The binder covers a surface of a PAS domain-containing protein from Rhodospirillales where a largely nonpolar stretch of loops and short helices meets exposed strands, with charged side chains around the rim. All structures and binding effects described here are inferred by computation, and none has been observed.

Target sequence: MSGFDADAFAAQIRHPVLRRMFAYWRDKAGARNMPTRADLDPIDFPYALGYVMLVEVERAPLRFRFRLYGSALVKYFADGDYTGKYADQLLPPDYAPFVVAAYTTAVEGGVPRHAQREMVIDRQILNYDVLTLPLAHVRNPDEIAMLLVVMIPAPSMPVL

Starting binder, a three-helix minibinder: MEISEDFLKEILNVFGNPDDFEKDYIKFATDDGDDDDDEYEIYKKKIEKLVDKLKELEKKLKQ

Backbone model:
């Protein structure tokens, strides 16, 4: 992947949990472009595990299925557990296309992504910091099989 | 070795709710073809003592 500067990317990550997760992912990748899911052990990141979404990349057509929708995120989104469901099924409906586009960009770009976002959905301000890390197919190291997504909601941003 | 209440709170802040941690851990660790009960039970047993200890610590803080 010419053009990806991991040091410059790391410097853009302000949230300490996401910084640690990127450093961990990078360490597990070693000399490879990206690790596989099996290279990651969640006991190494208990501080982040509840904020993790493990996203399976389906192809022909391109779709994104949640293999894990972290328990902390379930509580944040009013107990909506999207494990086993697709990103295009996320609620509210205005949110789903945004997420699908982000995951599509990550798969097509083949590099880590980081974003800080503020959105107003259903009269709520959604503030979050999100890190999207590609994970390689076990037998095809150039194919992205999954996305490791770590999403940290803002702790207190009430909309009154 | 003595464990202060503040240190116990830090441990529980890191791991969160013990049952939630266990569920998230197992879902992450199991393979794509993991409808197999054997893989689920292997990972459940792997972290069983940690989860039990976290629940014990949680009870101590509620007193």
């Amino acid at each position: 992947m010419s053009g990806f500067d991991a040091d410059a990317f790391a410097a853009q990550i302000r949230h300490p949990v996401l910084r640690r997760m990127f450093a961990y992912w990078r360490d597990k990748a070693g000399a490879r472009n990206m690790p596989t899911r099996a290279d990651l052990d969640p006991i190494d990141f208990p501080y982040a595990l509840g904020y993790v979404m493990l996203v399976e990349v389906e192809r022909a057509p391109l779709r994104f299925r949640f293999r894990l929708y972290g328990s902390a995120l379930v509580k944040y989104f009013a107990d909506g557990d999207y494990t086993g469901k697709y990103a295009d099924q996320l609620l509210p409906p205005d949110y789903a296309p945004f997420v699908v586009a982000a995951y599509t960009t990550a798969v097509e770009g083949g590099v880590p992504r980081h974003a800080q976002r503020e959105m107003v959905i259903d009269r709520q301000i959604l503030n979050y910091d999100v890190l999207t890390l590609p994970l390689a197919h076990v037998r095809n190291p150039d194919e992205i099989a999954m996305l490791l997504v770590v999403m940290i909601p803002a702790p207190s941003m009430p909309v009154l | 070795m003595e464990i202060s209440e503040d240190f116990l709170k830090e441990i529980l802040n890191v791991f969160g709710n013990p049952d939630d941690f266990e569920k998230d851990y197992i879902k992450f660790a199991t393979d794509d073809g993991d409808d197999d009960d054997d893989e689920y039970e292997i990972y459940k047993k792997k972290i069983e003592k940690l989860v039990d200890k976290l629940k014990e610590l949680e009870k101590k803080l509620k007193q």

Every change is made to the binder, and each step builds on the running best, initially the starting design.

## Step 1

G16E/Y25F/T30N/I42E alters Tyr25, which rests on target Pro42, Thr30, which grazes target Arg37 and Arg67, and two residues without steady contacts. The prediction is far worse than for the running best. No reliable pose emerges, so contacts cannot explain the loss.

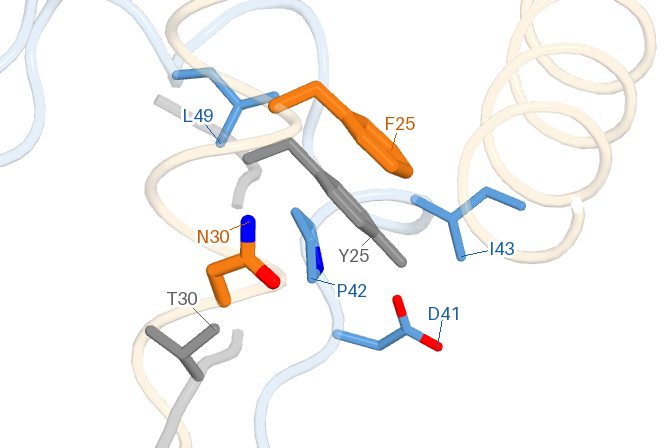
Y25F and T30N near target Asp41, Pro42, Ile43 and Leu49, with old side chains gray, new ones orange and target residues blue. Throughout, dashed lines are the polar contacts of just the one model drawn; the description keeps to bonds found in a majority of the models.

## Step 2

Y25R/D34E/L50H replaces Tyr25 on target Pro42, Leu50 on target Ile43 and the noncontacting Asp34. The variant is predicted to bind much more weakly. Its placement is uncertain, but polar groups plausibly suit these nonpolar partners poorly.

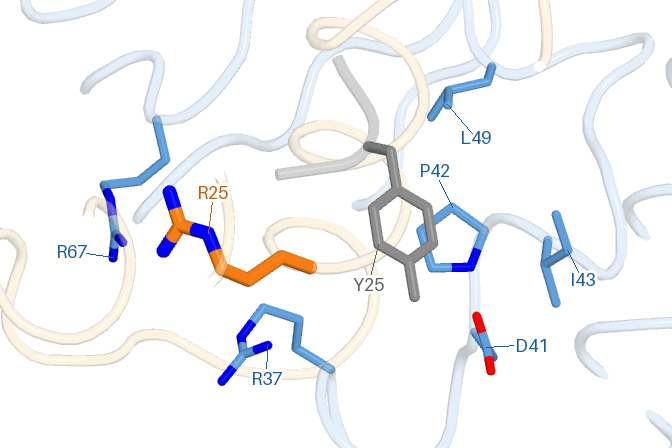
Y25R laid onto the earlier pose, near target Asp41, Pro42 and Ile43.

## Step 3

T30E/D32W/D34F changes the binder loop, where Thr30 grazes the target, Asp34 is free, and Asp32 pairs with target Arg67 near the like-charged Glu56. Modelled recognition is far poorer than in the running best. The pose shifts, and Trp32 occupies the target pocket around Phe45, Leu54 and Leu68, originally home to binder Phe28. A competing aromatic may disrupt the fit.

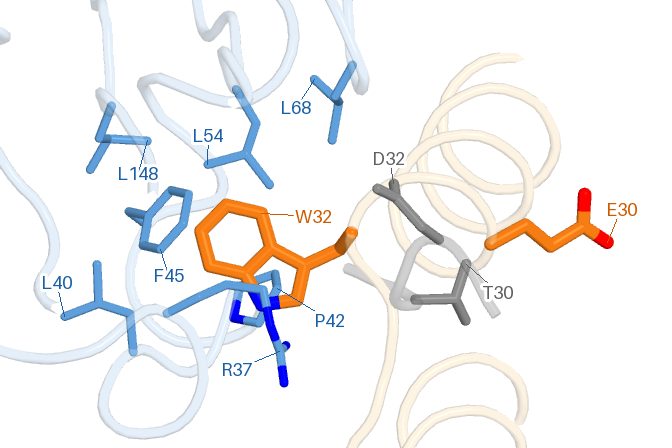
D32W and T30E near target Phe45, Leu54 and Leu68, with the old binder laid onto the new pose.

## Step 4

F15H/A29M/D31E alters Phe15, which lies on target Pro46, and Ala29 and Asp31, which bond to target Arg37 through backbone and charge respectively. This is a predicted upgrade to binding and becomes the running best. His15 meets target Leu49 and hydrogen-bonds to the backbone of Gly50 and, through its own backbone, to Lys75. Met29 covers target Pro42, Glu31 makes little contact, and binder Glu10 gains a salt bridge to target Arg20. The added bonds and packing may both help, but no change is isolated.

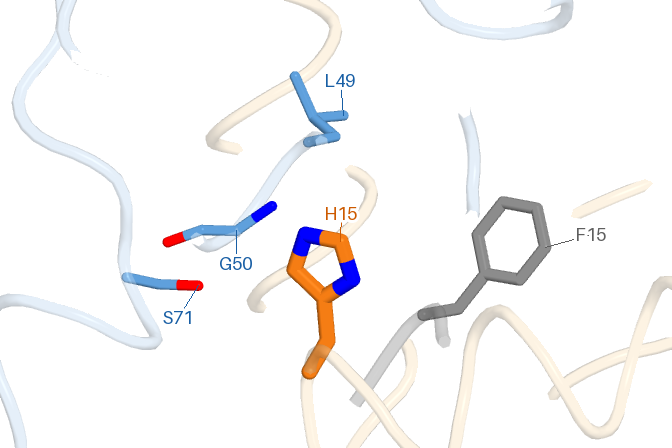
F15H near target Leu49, Gly50 and Ser71, with the old binder laid onto the new pose.

## Step 5

E10D/D20E/E31Q alters Glu10 and Asp20, paired with target Arg20 and Lys75, and the lightly engaged Glu31. The binder is predicted to roughly match the running best, which is retained. Both salt bridges disappear, while Gln31 lies against target Arg37, Arg67 and Met146. New packing may compensate, or these exposed charge pairs may contribute little.

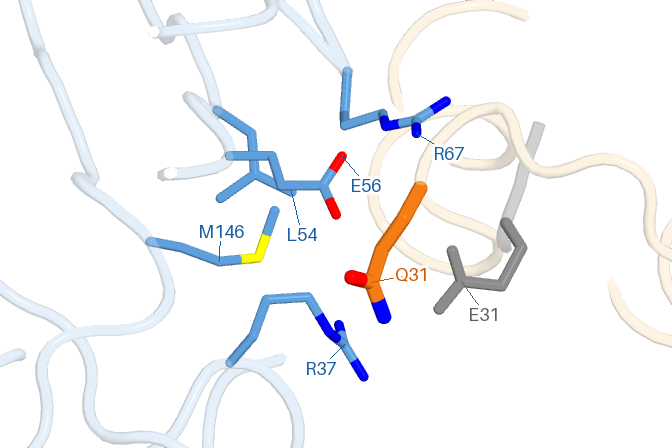
E31Q near target Arg37, Arg67 and Met146.

## Step 6

H15Q/M29W/T30A replaces His15 at target Gly50, Met29 on target Pro42 and Thr30, whose backbone bonds to target Arg67. Binding would probably be compromised. Trp29 spreads over more of the target and Ala30 keeps the backbone bond, but Gln15 trades the Leu49 and Gly50 contacts for a bond to target Ser71. Lost ring packing or the bulk of tryptophan could be responsible.

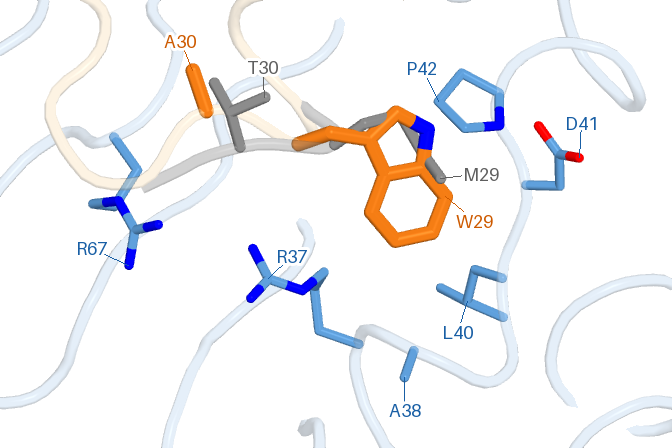
M29W and T30A near target Arg37, Pro42 and Arg67.

## Step 7

V14M/H15T/Y25S alters Val14 on target Tyr47 and Tyr51, His15 at target Gly50, and Tyr25 on target Pro42 and Ile43. The computed result falls far below the running best. Met14 keeps only Tyr47, Ser25 keeps only Pro42, and Thr15 scarcely reaches the target. Thinner coverage by both helices is a likely cause.

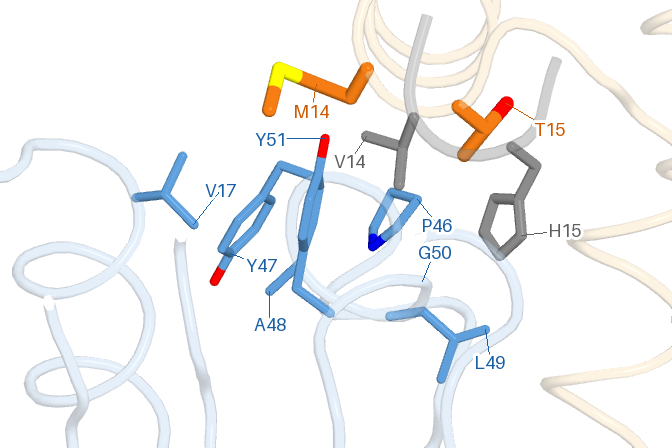
V14M and H15T near target Pro46, Tyr47, Gly50 and Tyr51.

## Step 8

E10A/G16L/F28L/I47V replaces Phe28 in the target's pocket, Glu10 at target Arg20, and Gly16 and Ile47, which only brush the target. Predicted binding is much weaker, with no dependable pose. Leucine may underfill the pocket, although losing the flexible loop glycine could also matter.

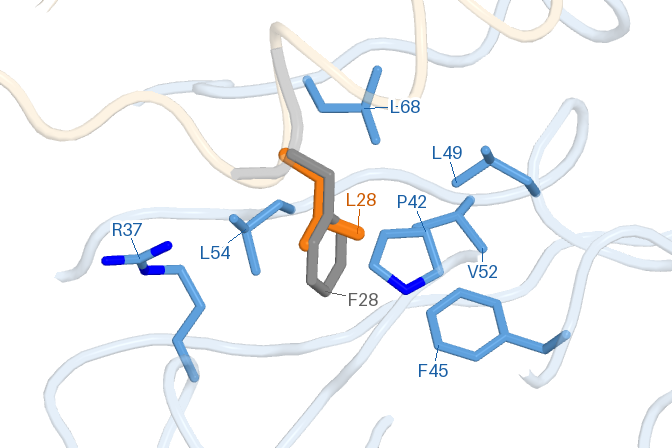
F28L near target Phe45, Leu54 and Leu68.

## Step 9

H15F/G16E/K27Q alters His15 at target Gly50, the adjacent Gly16, and Lys27, which lies across target Leu68 and Thr83 and pairs with Asp81. Predicted recognition is far poorer. Phe15 and Glu16 make no lasting contacts, and Gln27 keeps the packing but loses the salt bridge. Helix 1 also loses contacts with target Pro46, perhaps because the loop after it is disturbed.

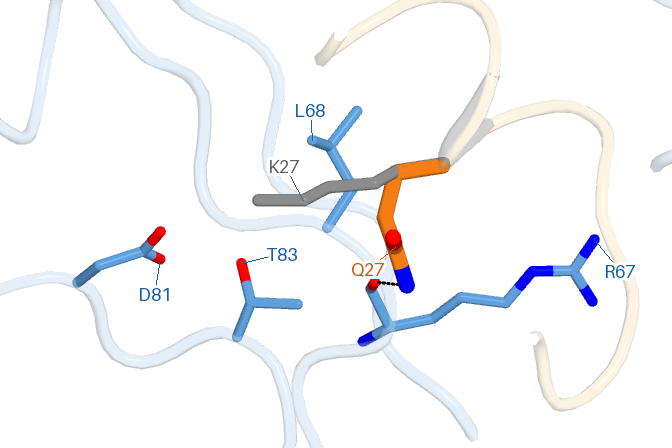
K27Q near target Arg67, Leu68, Asp81 and Thr83.

## Step 10

F7I/I11T/F21W changes Phe7 and Ile11, both on target Pro46, and Phe21 on target Leu49. The set is about neutral for predicted binding and is not carried forward. Ile7 and Thr11 still cover Pro46, while Thr11 and Trp21 bond to the target backbone at Tyr47 and Pro46 respectively. This patch seems to accept different shapes that preserve its coverage.

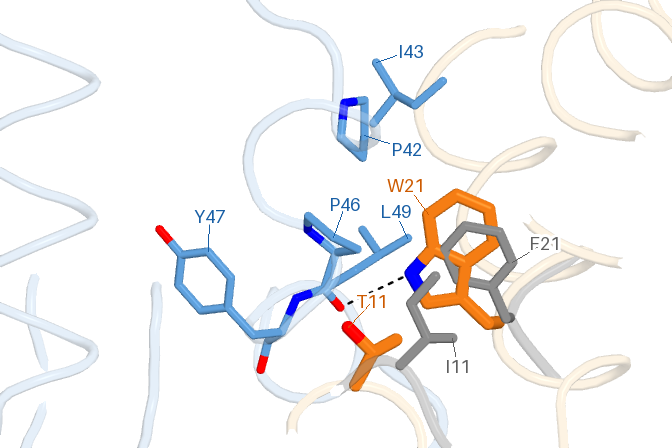
F21W and I11T near target Pro46, Tyr47 and Leu49.

## Step 11

E10L/H15N/D20T/F28Y alters Glu10 and Asp20, paired with target Arg20 and Lys75, along with His15 at target Gly50 and the pocket residue Phe28. In the model, the binder greatly underperforms the running best. Both salt bridges vanish and Asn15 hardly makes contact. Tyr28 bonds to the target backbone at Arg37 and Leu40 but no longer packs against Val52 or Leu148. A hydroxyl may fit this nonpolar pocket poorly, though the other losses confound that reading.

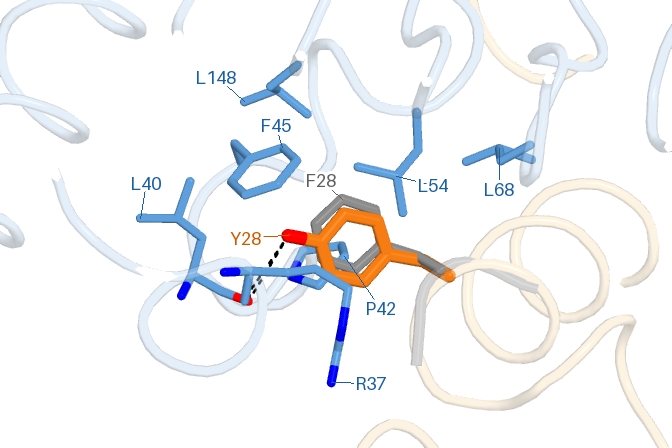
F28Y near target Arg37, Leu40, Phe45 and Leu148.

## Step 12

H15F/M29A/V51I/L57Y replaces His15 at target Gly50, Met29 on target Pro42, and two noncontacting residues of helix 3. Binding would probably be little affected, and the running best stands. Phe15 now packs against target Leu49, Gly50 and Ser71, while the backbone of Ala29 bonds to target Arg37. Either ring evidently can serve at position 15, which points to G16E or K27Q as the problem in step 9.

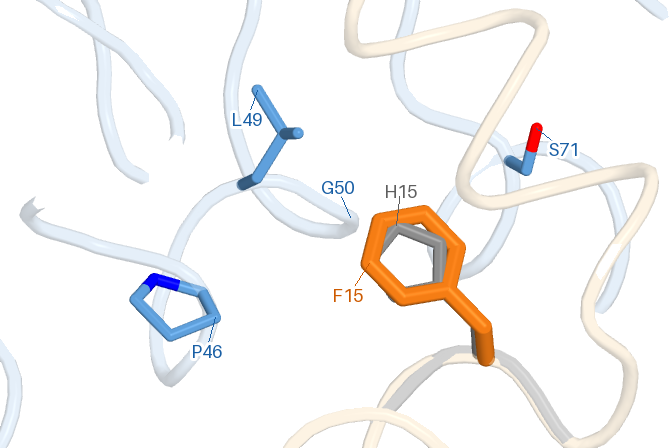
H15F near target Leu49, Gly50 and Ser71.

## Step 13

F21A/Y25Q/E31A replaces Phe21 on target Leu49, Tyr25 on target Pro42 and Ile43, and the lightly engaged Glu31. The prediction is far worse than for the running best. Ala21 loses contact, although Gln25 bonds to the target backbone at Pro42 and Ile43, and Ala31 reaches target Leu54. These gains apparently cannot replace two aromatic rings.

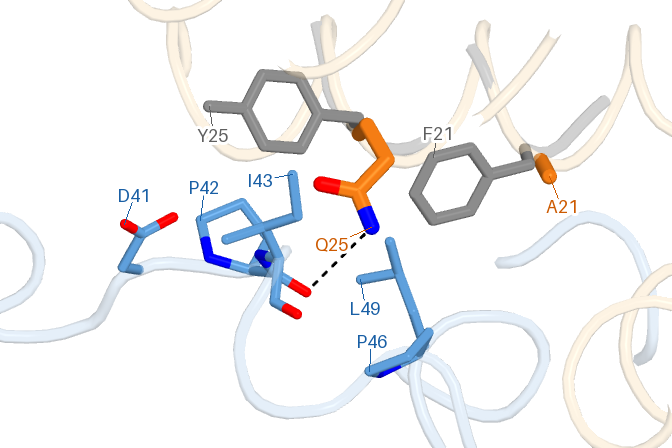
Y25Q and F21A near target Pro42, Ile43 and Leu49.

## Step 14

E2K/N17Q/T30S/K45E alters Thr30, whose backbone bonds to target Arg67, and three residues with no steady target contact. The variant is predicted to bind tighter and becomes the running best. Ser30 keeps the bond, and the other three remain off the interface. Elsewhere, binder Val14, His15 and Phe21 gain contacts with target Gly50, Ser71 and Ile43 respectively. The changed residues' own contacts do not explain the gain, which may be indirect.

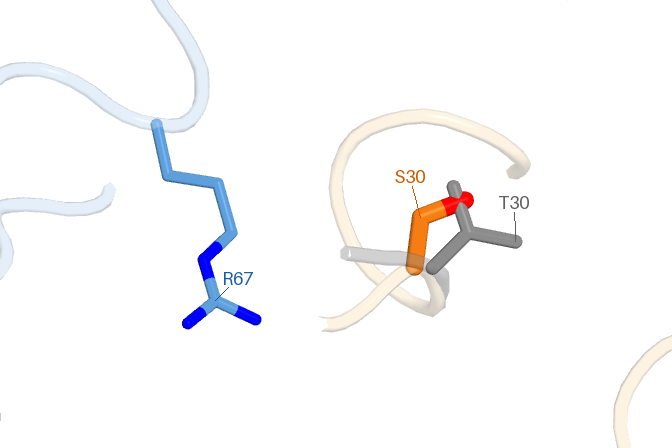
T30S beside target Arg67.

## Step 15

M1L/F7M/H15E/M29K alters Met1 and Phe7 on target Ile43, His15 at target Leu49, Gly50 and Ser71, and Met29 on target Pro42. Computed recognition is far poorer. Leu1 holds Ile43, but Met7 keeps only target Pro46, Glu15 loses Leu49 and Ser71, and Lys29 just skims the surface. Charged groups probably substitute poorly for packing here.

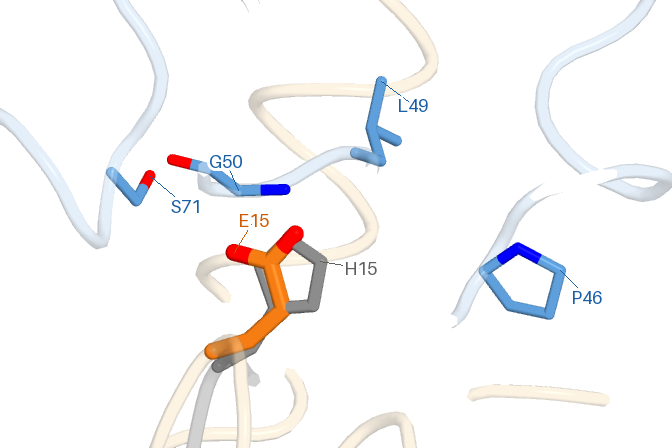
H15E near target Leu49, Gly50 and Ser71.

## Step 16

G16E/K27L/I47L changes the noncontacting Gly16, Lys27 at target Asp81, and Ile47, which grazes target Ile43. This is a large predicted downgrade. Glu16 pairs with target Lys75, but binder His15 loses its bonds to Gly50 and Lys75. Leu27 keeps its packing without the salt bridge, and Leu47 makes no contact. As in step 9, altered loop geometry and the missing lysine charge are both candidates.

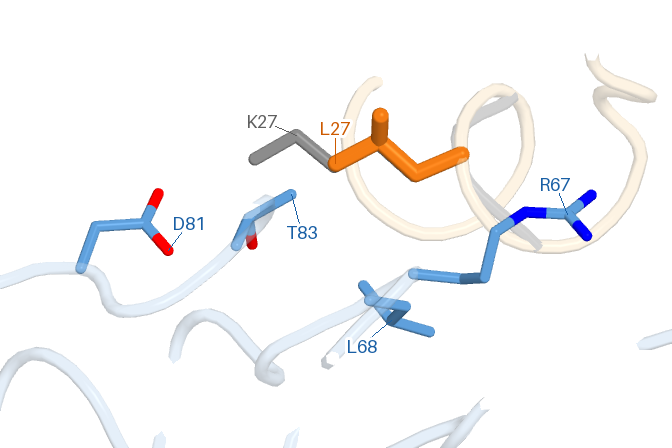
K27L near target Leu68, Asp81 and Thr83.

## Step 17

F7K/V14A/E31D/D32P replaces Phe7 on target Ile43 and Pro46, Val14 on target Tyr47, Gly50 and Tyr51, and Glu31 and Asp32, now paired with target Arg37 and Arg65. The binder is predicted to underperform the running best by far. Lys7 only bonds to the Ile43 backbone, Ala14 loses Gly50 and Tyr51, and both salt bridges disappear. Weakening two regions at once likely explains the drop.

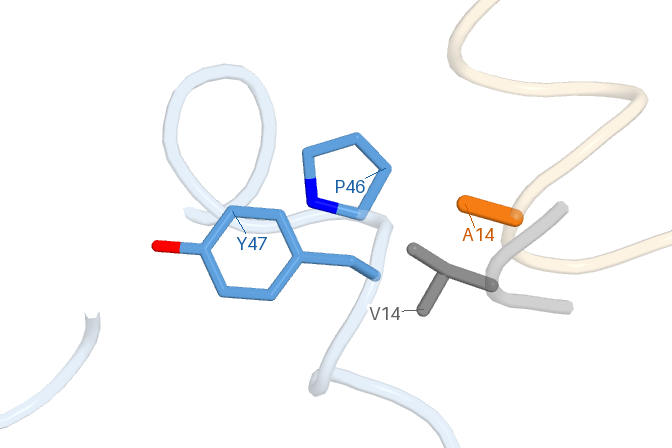
V14A near target Pro46 and Tyr47, with the old binder laid onto the new pose.

## Step 18

F21T/K27P/M29H/E31P alters Phe21 on target Ile43, Pro46 and Leu49, Met29 on target Pro42, and Lys27 and Glu31, paired with target Asp81 and Arg37. Binding would probably be severely compromised. No trustworthy pose results. Proline at 27 may break helix 2 just before the pocket residue Phe28.

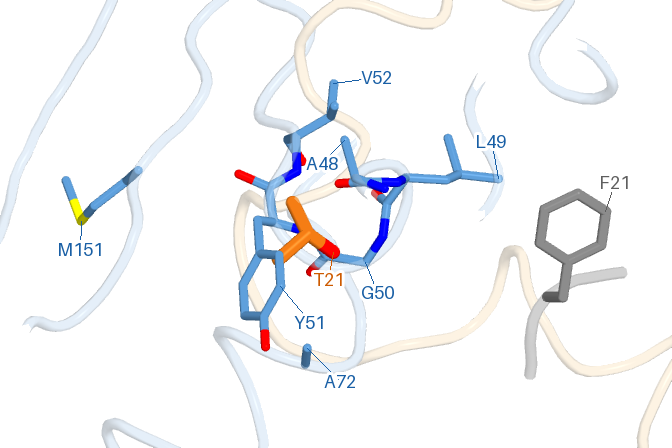
F21T laid onto the earlier pose, near target Leu49, Gly50 and Tyr51.

## The resulting design

The best design comes from step 14 and carries F15H/A29M/D31E together with E2K/N17Q/T30S/K45E. It is predicted to bind better than the start, and its interface is modelled with confidence.

Final sequence: MKISEDFLKEILNVHGQPDDFEKDYIKFMSEDGDDDDDEYEIYKEKIEKLVDKLKELEKKLKQ

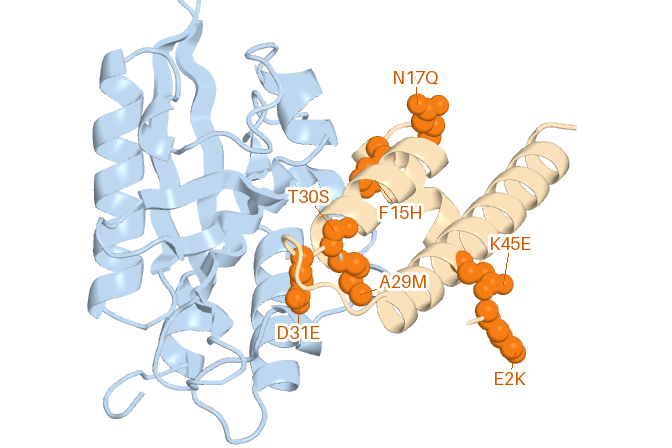
The final complex, with the target pale blue, the binder pale orange and side chains that differ from the start as orange spheres.

## What the predictions favor

Helix 2 forms the center of the interface. The predictions favor binder Phe28 in the pocket lined by target Phe45, Leu54 and Leu68, an aromatic at 21 over target Leu49, and Tyr25 on target Pro42 and Ile43. Binder Lys27 combines packing with a salt bridge to target Asp81. Binder Asp24 hydrogen-bonds to target Ser71, although it is never varied.

On helix 1, the predictions favor mostly nonpolar side chains at 7, 11 and 14 over target Pro46 and Tyr47, and histidine or phenylalanine at 15. Acidic binder residues at 10, 20, 31 and 32 complement the target's basic rim, though the first three tolerate modest substitution.

Every variant replacing binder Gly16, Tyr25, Lys27, Phe28 or Asp32 fares far worse in the predictions, always alongside other changes, so individual blame remains uncertain. The predictions also argue against small side chains at 21, charges over the nonpolar patch, proline within helix 2, and bulky aromatics in the loop that follows it.